# Designing a minibinder for an archaeal JAB1/MPN/MOV34 protein

The target is a JAB1/MPN/MOV34 metalloenzyme domain-containing protein from a Candidatus Lokiarchaeota archaeon; the sequence may cover just one domain. The site comprises two helical stretches and nearby loops, and the binder has 94 residues. All structures and binding outcomes here are computational estimates, and none has been measured.

Target: MNVYSRIKIRRSHLNILNEWALECAPMEAPALLVGKVETKNNGELIAIVSDVYPMPNIEQSTVRFQIDPEEYYKIFQAAEEENKLIVGIFHSHPMEAKPSGVDLPFMKLHGNIWVILSTTQQENRLKAYQYINDRLNKIKIEIVE

Starting binder: QRLERIVKFVIKILRELREENKGNKKASEVIAEYIEKLEPILEEIEEKGVFDEEEYEEFSEKVLDILFDLLEKMKGEDKKMYEVAKILIMSFRR

Here is the predicted structure of the unmutated complex.
């Protein structure tokens, strides 16, 4: 089972995600991160985001989110057709940029990278995590200009 | 009503995956077993019609329990099925 060393996200995509989070605040604002995985010669895994999909939170909650299953599945199918995958899940928190108790069960099952943005913190507002091998791992975010 | 639509979609996707996996008898039989577990729950949801918050949570947890069990059974068996099961789970309220 492989841990990602980092996730590469374009500045323009982060701007989209930040605007989405602010638009939805204080409600959680989810998004799907689509792209590819690069394996370096040393076995290092790097997630490279090529597309971001802001998704309505059909739960309309400050502590939970729910993505419409049909839209989620459509994005999964479209990614497969382009030899891409959903490399991560983004959502915003009206508190700290870290997994909540309600996030952890889903993170344990997915193995994908979770990118969390705080809409209220001034520093350390954007963090990435992967729950794998019974550990919550911090994942480096590399911003591509 | 939202829950009914979601569970109908879950069953629809599982049926499609069962068909796609008919050449893998073990996988398709496992999928069929879980469809059979979900169908009575959908019938209860359809009969109930209107849900309060507690009822929504109760039925959601019933479906999620089944999907988590399916996910565990498909781990290492079918990569696409495992990924789809994760998507279906993520489609429920956390």
């Amino acid at each position: 089972m492989n841990v990602y060393s980092r996730i590469k996200i374009r500045r323009s995509h982060l701007n989209i995600l930040n605007e989405w989070a602010l638009e939805c605040a204080p409600m959680e604002a989810p998004a799907l991160l689509v792209g590819k995985v690069e394996t370096k010669n040393n076995g290092e895994l790097i997630a490279i985001v090529s597309d971001v999909y802001p998704m309505p939170n059909i739960e309309q909650s400050t502590v939970r989110f729910q993505i419409d299953p049909e839209e989620y599945y459509k994005i999964f199918q479209a990614a497969e057709e382009e030899n891409k995958l959903i490399v991560g899940i983004f959502h915003s928190h009206p508190m700290e940029a870290k997994p909540s108790g309600v996030d952890l069960p889903f993170m344990k099952l997915h193995g994908n990278i979770w990118v969390i943005l705080s809409t209220t913190q001034q520093e350390n507002r954007l963090k990435a995590y992967q729950y794998i091998n019974d550990r919550l791992n911090k994942i480096k975010i590399e911003i591509v200009e | 009503q939202r829950l009914e639509r979601i569970v109908k979609f879950v069953i629809k996707i599982l049926r499609e995956l069962r068909e796609e996996n008919k050449g893998n008898k073990k996988a398709s039989e496992v999928i069929a077993e879980y469809i059979e577990k979900l169908e009575p729950i959908l019938e209860e949801i359809e009969e109930k019609g209107v849900f309060d918050e507690e009822e929504y949570e109760e039925f959601s947890e019933k479906v999620l329990d089944i999907l988590f069990d399916l996910l565990e059974k498909m781990k290492g068996e079918d990569k696409k099925m495992y990924e789809v099961a994760k998507i279906l789970i993520m489609s429920f309220r956390r």

One target helix carries P69, E70, Y72, Y73, F76, Q77 and E80; the other carries P105, F106, L109 and H110. Loops supply I58, E59, R64 and Q66. Each trial makes two swaps in the incumbent, the best design so far.

## Trial 1

Q: In binder helix 3, Y56 grazes target Q66 and F68 rests on target L109. How does Y56Q+F68E affect predicted affinity?

A: It has no discernible effect, so the starting design stays. Q56 makes no lasting contact, while E68 still lies against L109. Neither ring seems essential.

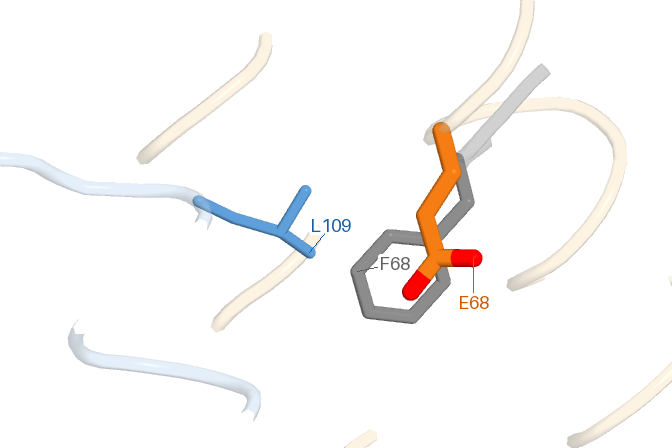
F68E beside target L109, with the old side chain gray, the new one orange and target residues blue, as in all close-ups. Dashes in these pictures mark polar contacts in a single prediction; the discussion ignores those that don't recur across predictions.

## Trial 2

Q: Binder F68 touches target L109, which Y82 in binder helix 4 only brushes. True or false: F68Y+Y82Q strengthens predicted binding.

A: False; it is essentially unchanged, and the incumbent stays. Y68 keeps the contact and Q82 has no steady partner. Binder R93 trades its salt bridge with target E59 for packing on F106, with no evident net cost.

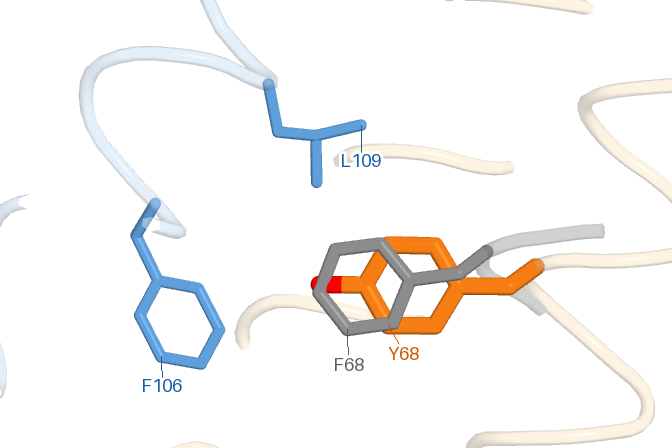
F68Y with target F106 and L109.

## Trial 3

Q: I13 in binder helix 1 leans on target Y73, and F92 in helix 4 skims target F65 and Q66. How does I13M+F92L bind compared with the incumbent?

A: More weakly, by prediction, so it is dropped. M13 still meets Y73, and L92 skims only Q66. Binder V84 loses target F76, and binder K80 loses its salt bridge to target E80. Helix 4 may sit less snugly, through either swap.

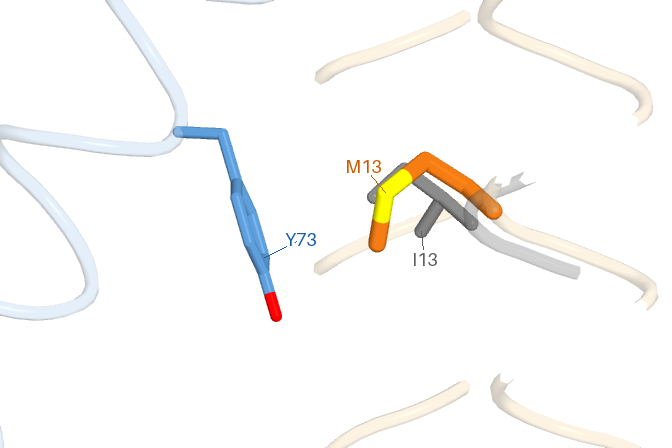
I13M with target Y73.

## Trial 4

Q: R2 in binder helix 1 packs against target I58 and hydrogen-bonds to its backbone; I89 in helix 4 touches target F106 and L109. Is R2M+I89V an improvement or a regression?

A: Neither; it is predicted to perform on par and is not kept. M2 retains the packing without the hydrogen bond, and the shorter V89 reaches only F106. The lost contacts appear dispensable here.

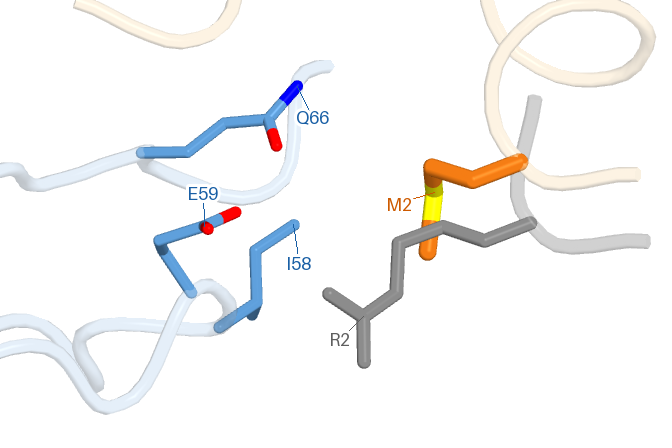
R2M with target I58, E59 and Q66.

## Trial 5

Q: K80 in binder helix 4 forms a salt bridge with target E80, as R93 in the binder's tail does with target E59. Does K80R+R93M help or harm?

A: It helps predicted binding and becomes the incumbent. R80 preserves its salt bridge, while M93 moves to target P105 and F106. Covering these nonpolar rings may be worth more than an exposed charge pair, though R80 could also contribute.

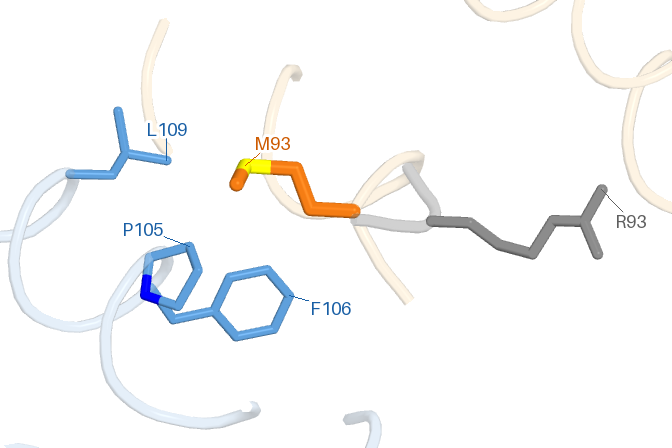
R93M with target P105, F106 and L109, the old binder laid onto the new pose.

## Trial 6

Q: Binder F68 now just grazes target L109, and S91 in helix 4 sits against target P69. What does F68Y+S91A do to affinity?

A: Predicted affinity increases, and both swaps carry forward. Y68 has no stable contact, A91 stays on P69, and the binder's tail gains backbone hydrogen bonds to target Q66 and R64, although binder F9 slips off target Y73. Alanine favors helices and suits a nonpolar proline neighbor. Trial 2 hints that F68Y matters little, but neither swap is tested alone.

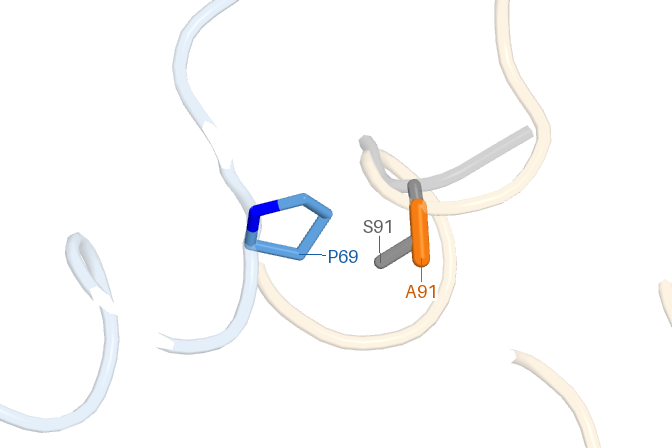
S91A with target P69.

## Trial 7

Q: I87 in binder helix 4 nestles among target Y72, Y73 and F76, while A91 touches target P69. True or false: I87L+A91T strengthens binding.

A: False; predicted binding gets far weaker, and the incumbent stands. Both new residues keep those partners, but the tail loses its backbone hydrogen bonds and binder M93 leaves target P105. Leucine's different branching or threonine's extra bulk may disturb a close fit.

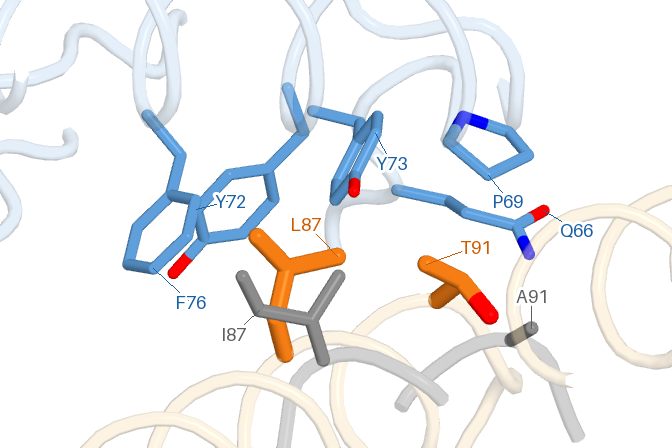
I87L+A91T with target Q66, P69, Y72, Y73 and F76.

## Trial 8

Q: Binder I13 contacts target Y73, and binder R80 pairs with target E80. How does I13V+R80Y compare with the incumbent?

A: It is predicted to bind more tightly and takes over. V13 holds Y73, which binder F9 also regains. Y80 gives up the salt bridge but lies against both F76 and E80. The ring may cover more nonpolar surface, and the smaller valine may let helix 1 settle.

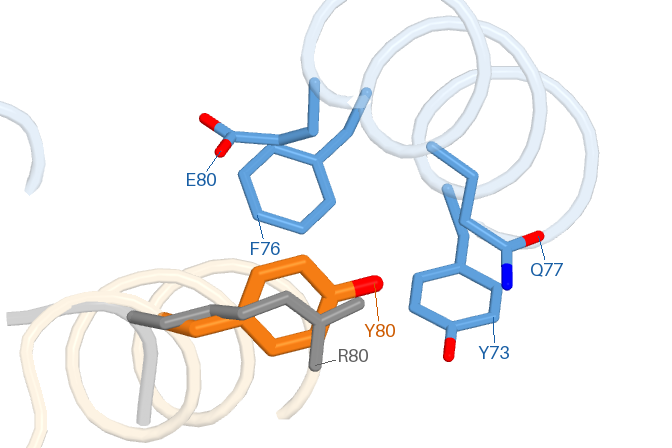
R80Y with target Y73, F76, Q77 and E80.

## Trial 9

Q: E16 in binder helix 1 lightly touches target Y73 and Q77; V84 in helix 4 packs against target Y73 and F76. Is E16S+V84L an improvement or a regression?

A: A large predicted regression, so it is discarded. S16 makes no steady contact, L84 loses F76, and binder I87 loses Y73. Leucine may fit poorly between the rings, though removing the glutamate could also matter.

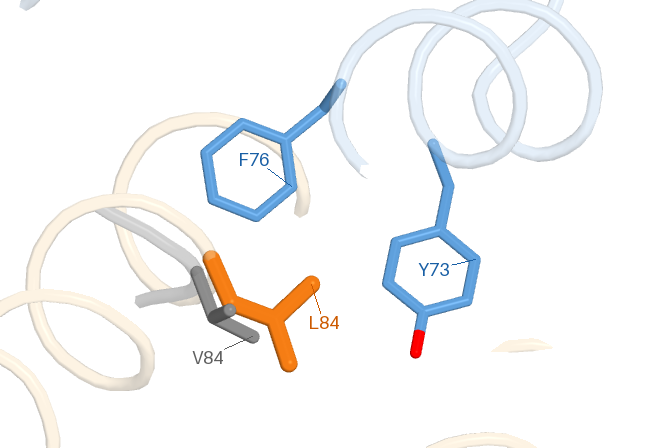
V84L with target Y73 and F76.

## Trial 10

Q: Binder E16 sits at the fringe of target Y73 and Q77, and the terminal R94 brushes target R64 and F106. Does E16Y+R94A help or harm?

A: It harms predicted binding greatly, and the incumbent remains. The variant cannot be placed on the target with confidence, so contacts offer no explanation. Both trials that replace E16 fare badly, which is suggestive, but each includes another swap.

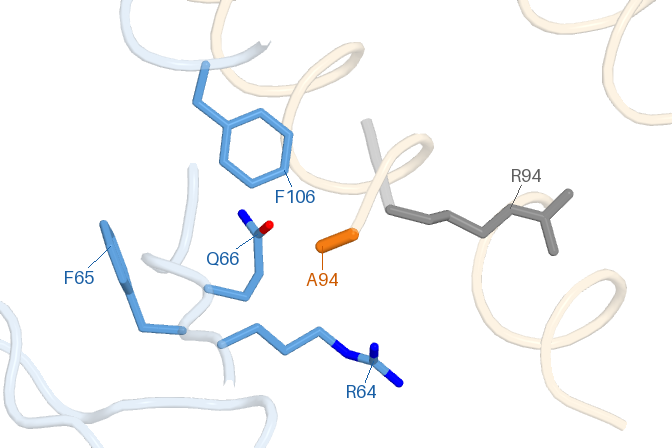
R94A with target R64, F65, Q66 and F106.

## Trial 11

Q: F9 in binder helix 1 spans target P69, E70 and Y73; M90 in helix 4 touches target Y72, F106 and H110. How does F9L+M90L affect affinity?

A: Predicted affinity decreases, so neither swap is kept. L90 retains methionine's partners and adds L109, while L9 falls short of Y73. Losing the aromatic ring is one plausible cause; crowding at position 90 is another.

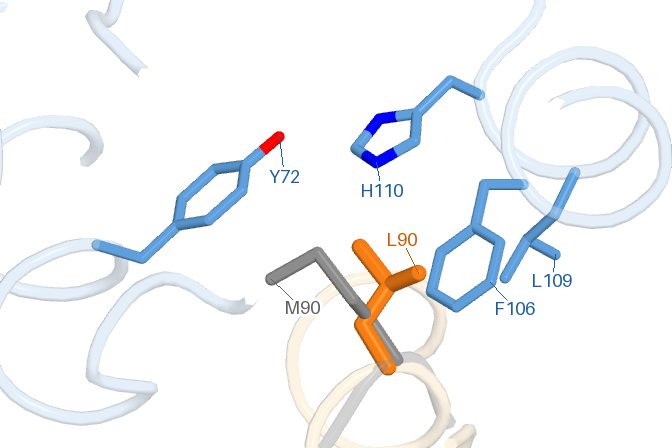
M90L with target Y72, F106, L109 and H110.

## Trial 12

Q: I6 in binder helix 1 currently lacks a steady partner, and M90 lies against target Y72, F106 and H110. True or false: I6H+M90S strengthens binding.

A: True, predicted binding improves, giving a new incumbent. H6 reaches target P69, while S90 touches only F106. Binder K86 gains packing on H110, and the A91 backbone hydrogen-bonds to Q66. A small residue may let helix 4 seat better, or the histidine's new contact may drive the gain.

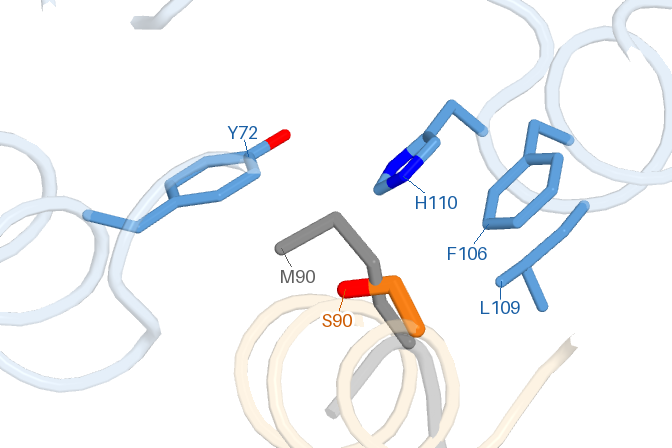
M90S with target Y72, F106, L109 and H110.

## Trial 13

Q: Binder V84 touches target Y73 and F76. K86, also in helix 4, lies along target L109 and H110 and hydrogen-bonds to the H110 backbone. How does V84I+K86R compare with the incumbent?

A: It binds more weakly in the prediction and is set aside. I84 keeps both rings, and R86 adds a hydrogen bond to the L109 backbone. Yet the S90–F106 and A91–Q66 contacts vanish, so the added bulk may displace the end of the binder's helix.

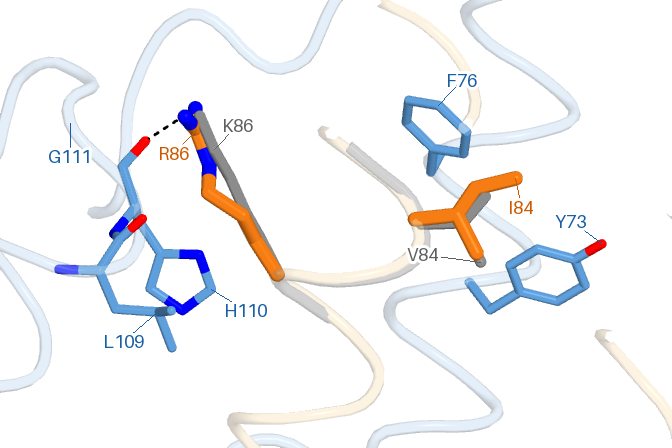
V84I+K86R with target Y73, F76, L109, H110 and G111.

## Trial 14

Q: I66 in binder helix 3 has no regular target contact, and V84 rests on target Y73 and F76. Is I66V+V84I an improvement or a regression?

A: Neither; predicted binding is on par, and the incumbent stays. V66 remains out of contact, and I84 keeps both rings. Isoleucine, branched near the backbone like valine, seems tolerated, which points toward K86R as the likelier problem in trial 13.

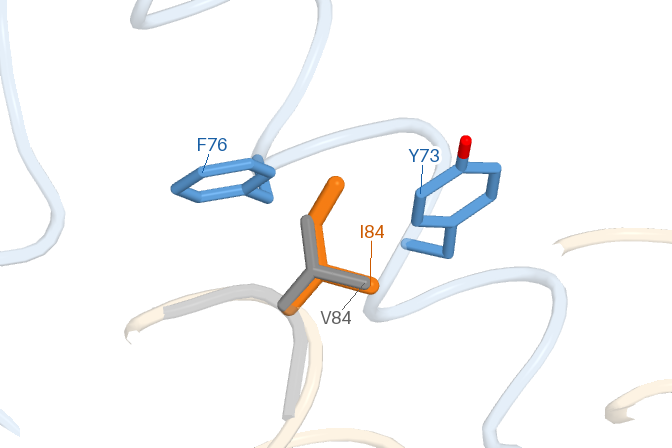
V84I with target Y73 and F76.

## Trial 15

Q: Binder F9 covers target P69, E70 and Y73, while K86 engages target L109 and H110. Does F9K+K86N help or harm?

A: It does great harm to predicted binding and is rejected. K9 forms salt bridges with target D68 and E70 but abandons Y73. N86 hydrogen-bonds to H110 but loses L109. Exposed charge pairs, competing with water, probably cannot repay the lost nonpolar packing.

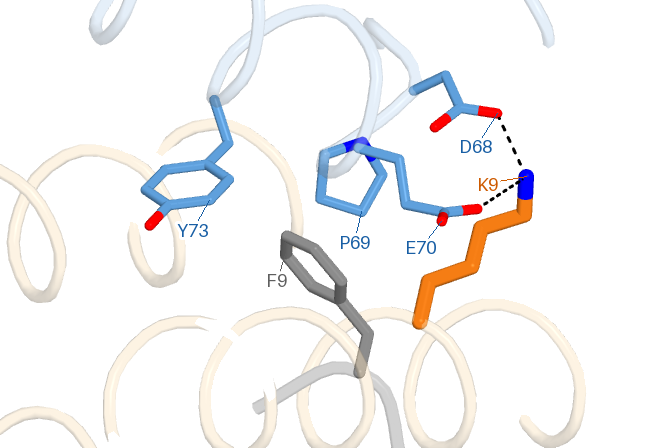
F9K with target D68, P69, E70 and Y73.

## Trial 16

Q: Binder F9 lies across target P69, E70 and Y73, and I89 touches target L109. What is the effect of F9Q+I89Q on affinity?

A: Predicted affinity decreases sharply, and the incumbent holds. Q9 keeps P69 and hydrogen-bonds to target D68 but loses E70 and Y73; Q89 scarcely reaches L109. Both swaps put polar amides where nonpolar side chains sat, which likely weakens the packing.

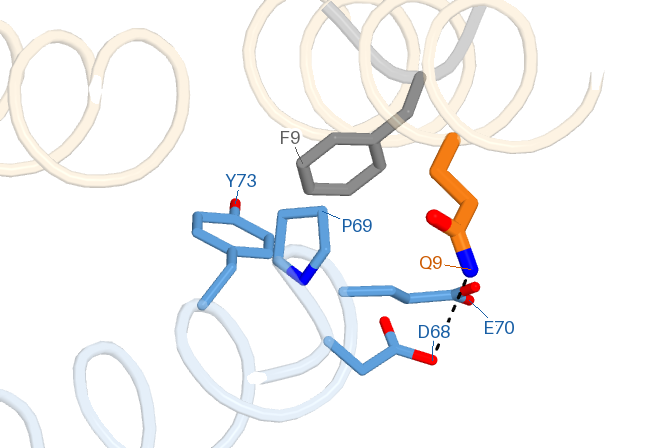
F9Q with target D68, P69, E70 and Y73.

## What the target wants

The best design comes from trial 12 and is predicted to bind far better than the start, with a confidently modelled interface. Relative to the start, it carries I6H+I13V+F68Y+K80Y+M90S+S91A+R93M.

Final binder: QRLERHVKFVIKVLRELREENKGNKKASEVIAEYIEKLEPILEEIEEKGVFDEEEYEEFSEKVLDILYDLLEKMKGEDKYMYEVAKILISAFMR

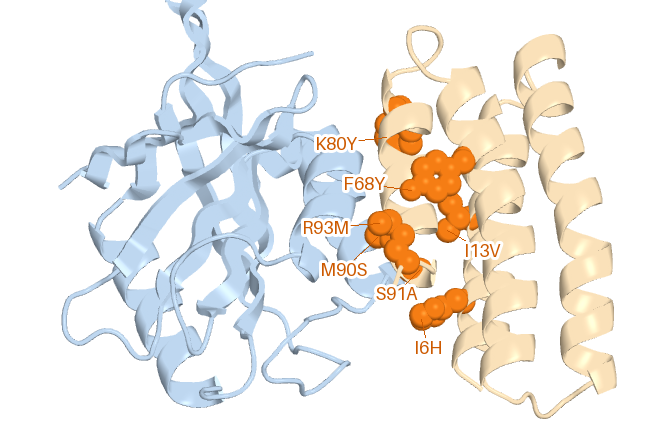
The final complex, with the target pale blue, the binder pale orange and side chains that differ from the start as orange spheres.

Because the swaps come in pairs, preferences at single positions are inferences. The predictions favor close nonpolar packing on target P69, Y72, Y73 and F76. In binder helix 1, that means phenylalanine at 9, flanked by H6 on P69 and a compact V13 on Y73. E16, which hydrogen-bonds to Y73 in the final model, is best retained.

In helix 4, they favor tyrosine at 80 against F76, valine or isoleucine at 84, isoleucine at 87, and small residues at 90 and 91. Toward the target's other helix, K86 meets L109 and H110, a nonpolar residue at 89 covers this edge, and methionine at 93 lies on P105 and F106. The tested positions in binder helix 3 appear tolerant.

The predictions discourage replacing F9, putting leucine at 84 or 87, enlarging 91, and putting arginine or asparagine at 86. Above all, they disfavor giving up snug nonpolar packing for extra salt bridges or hydrogen bonds.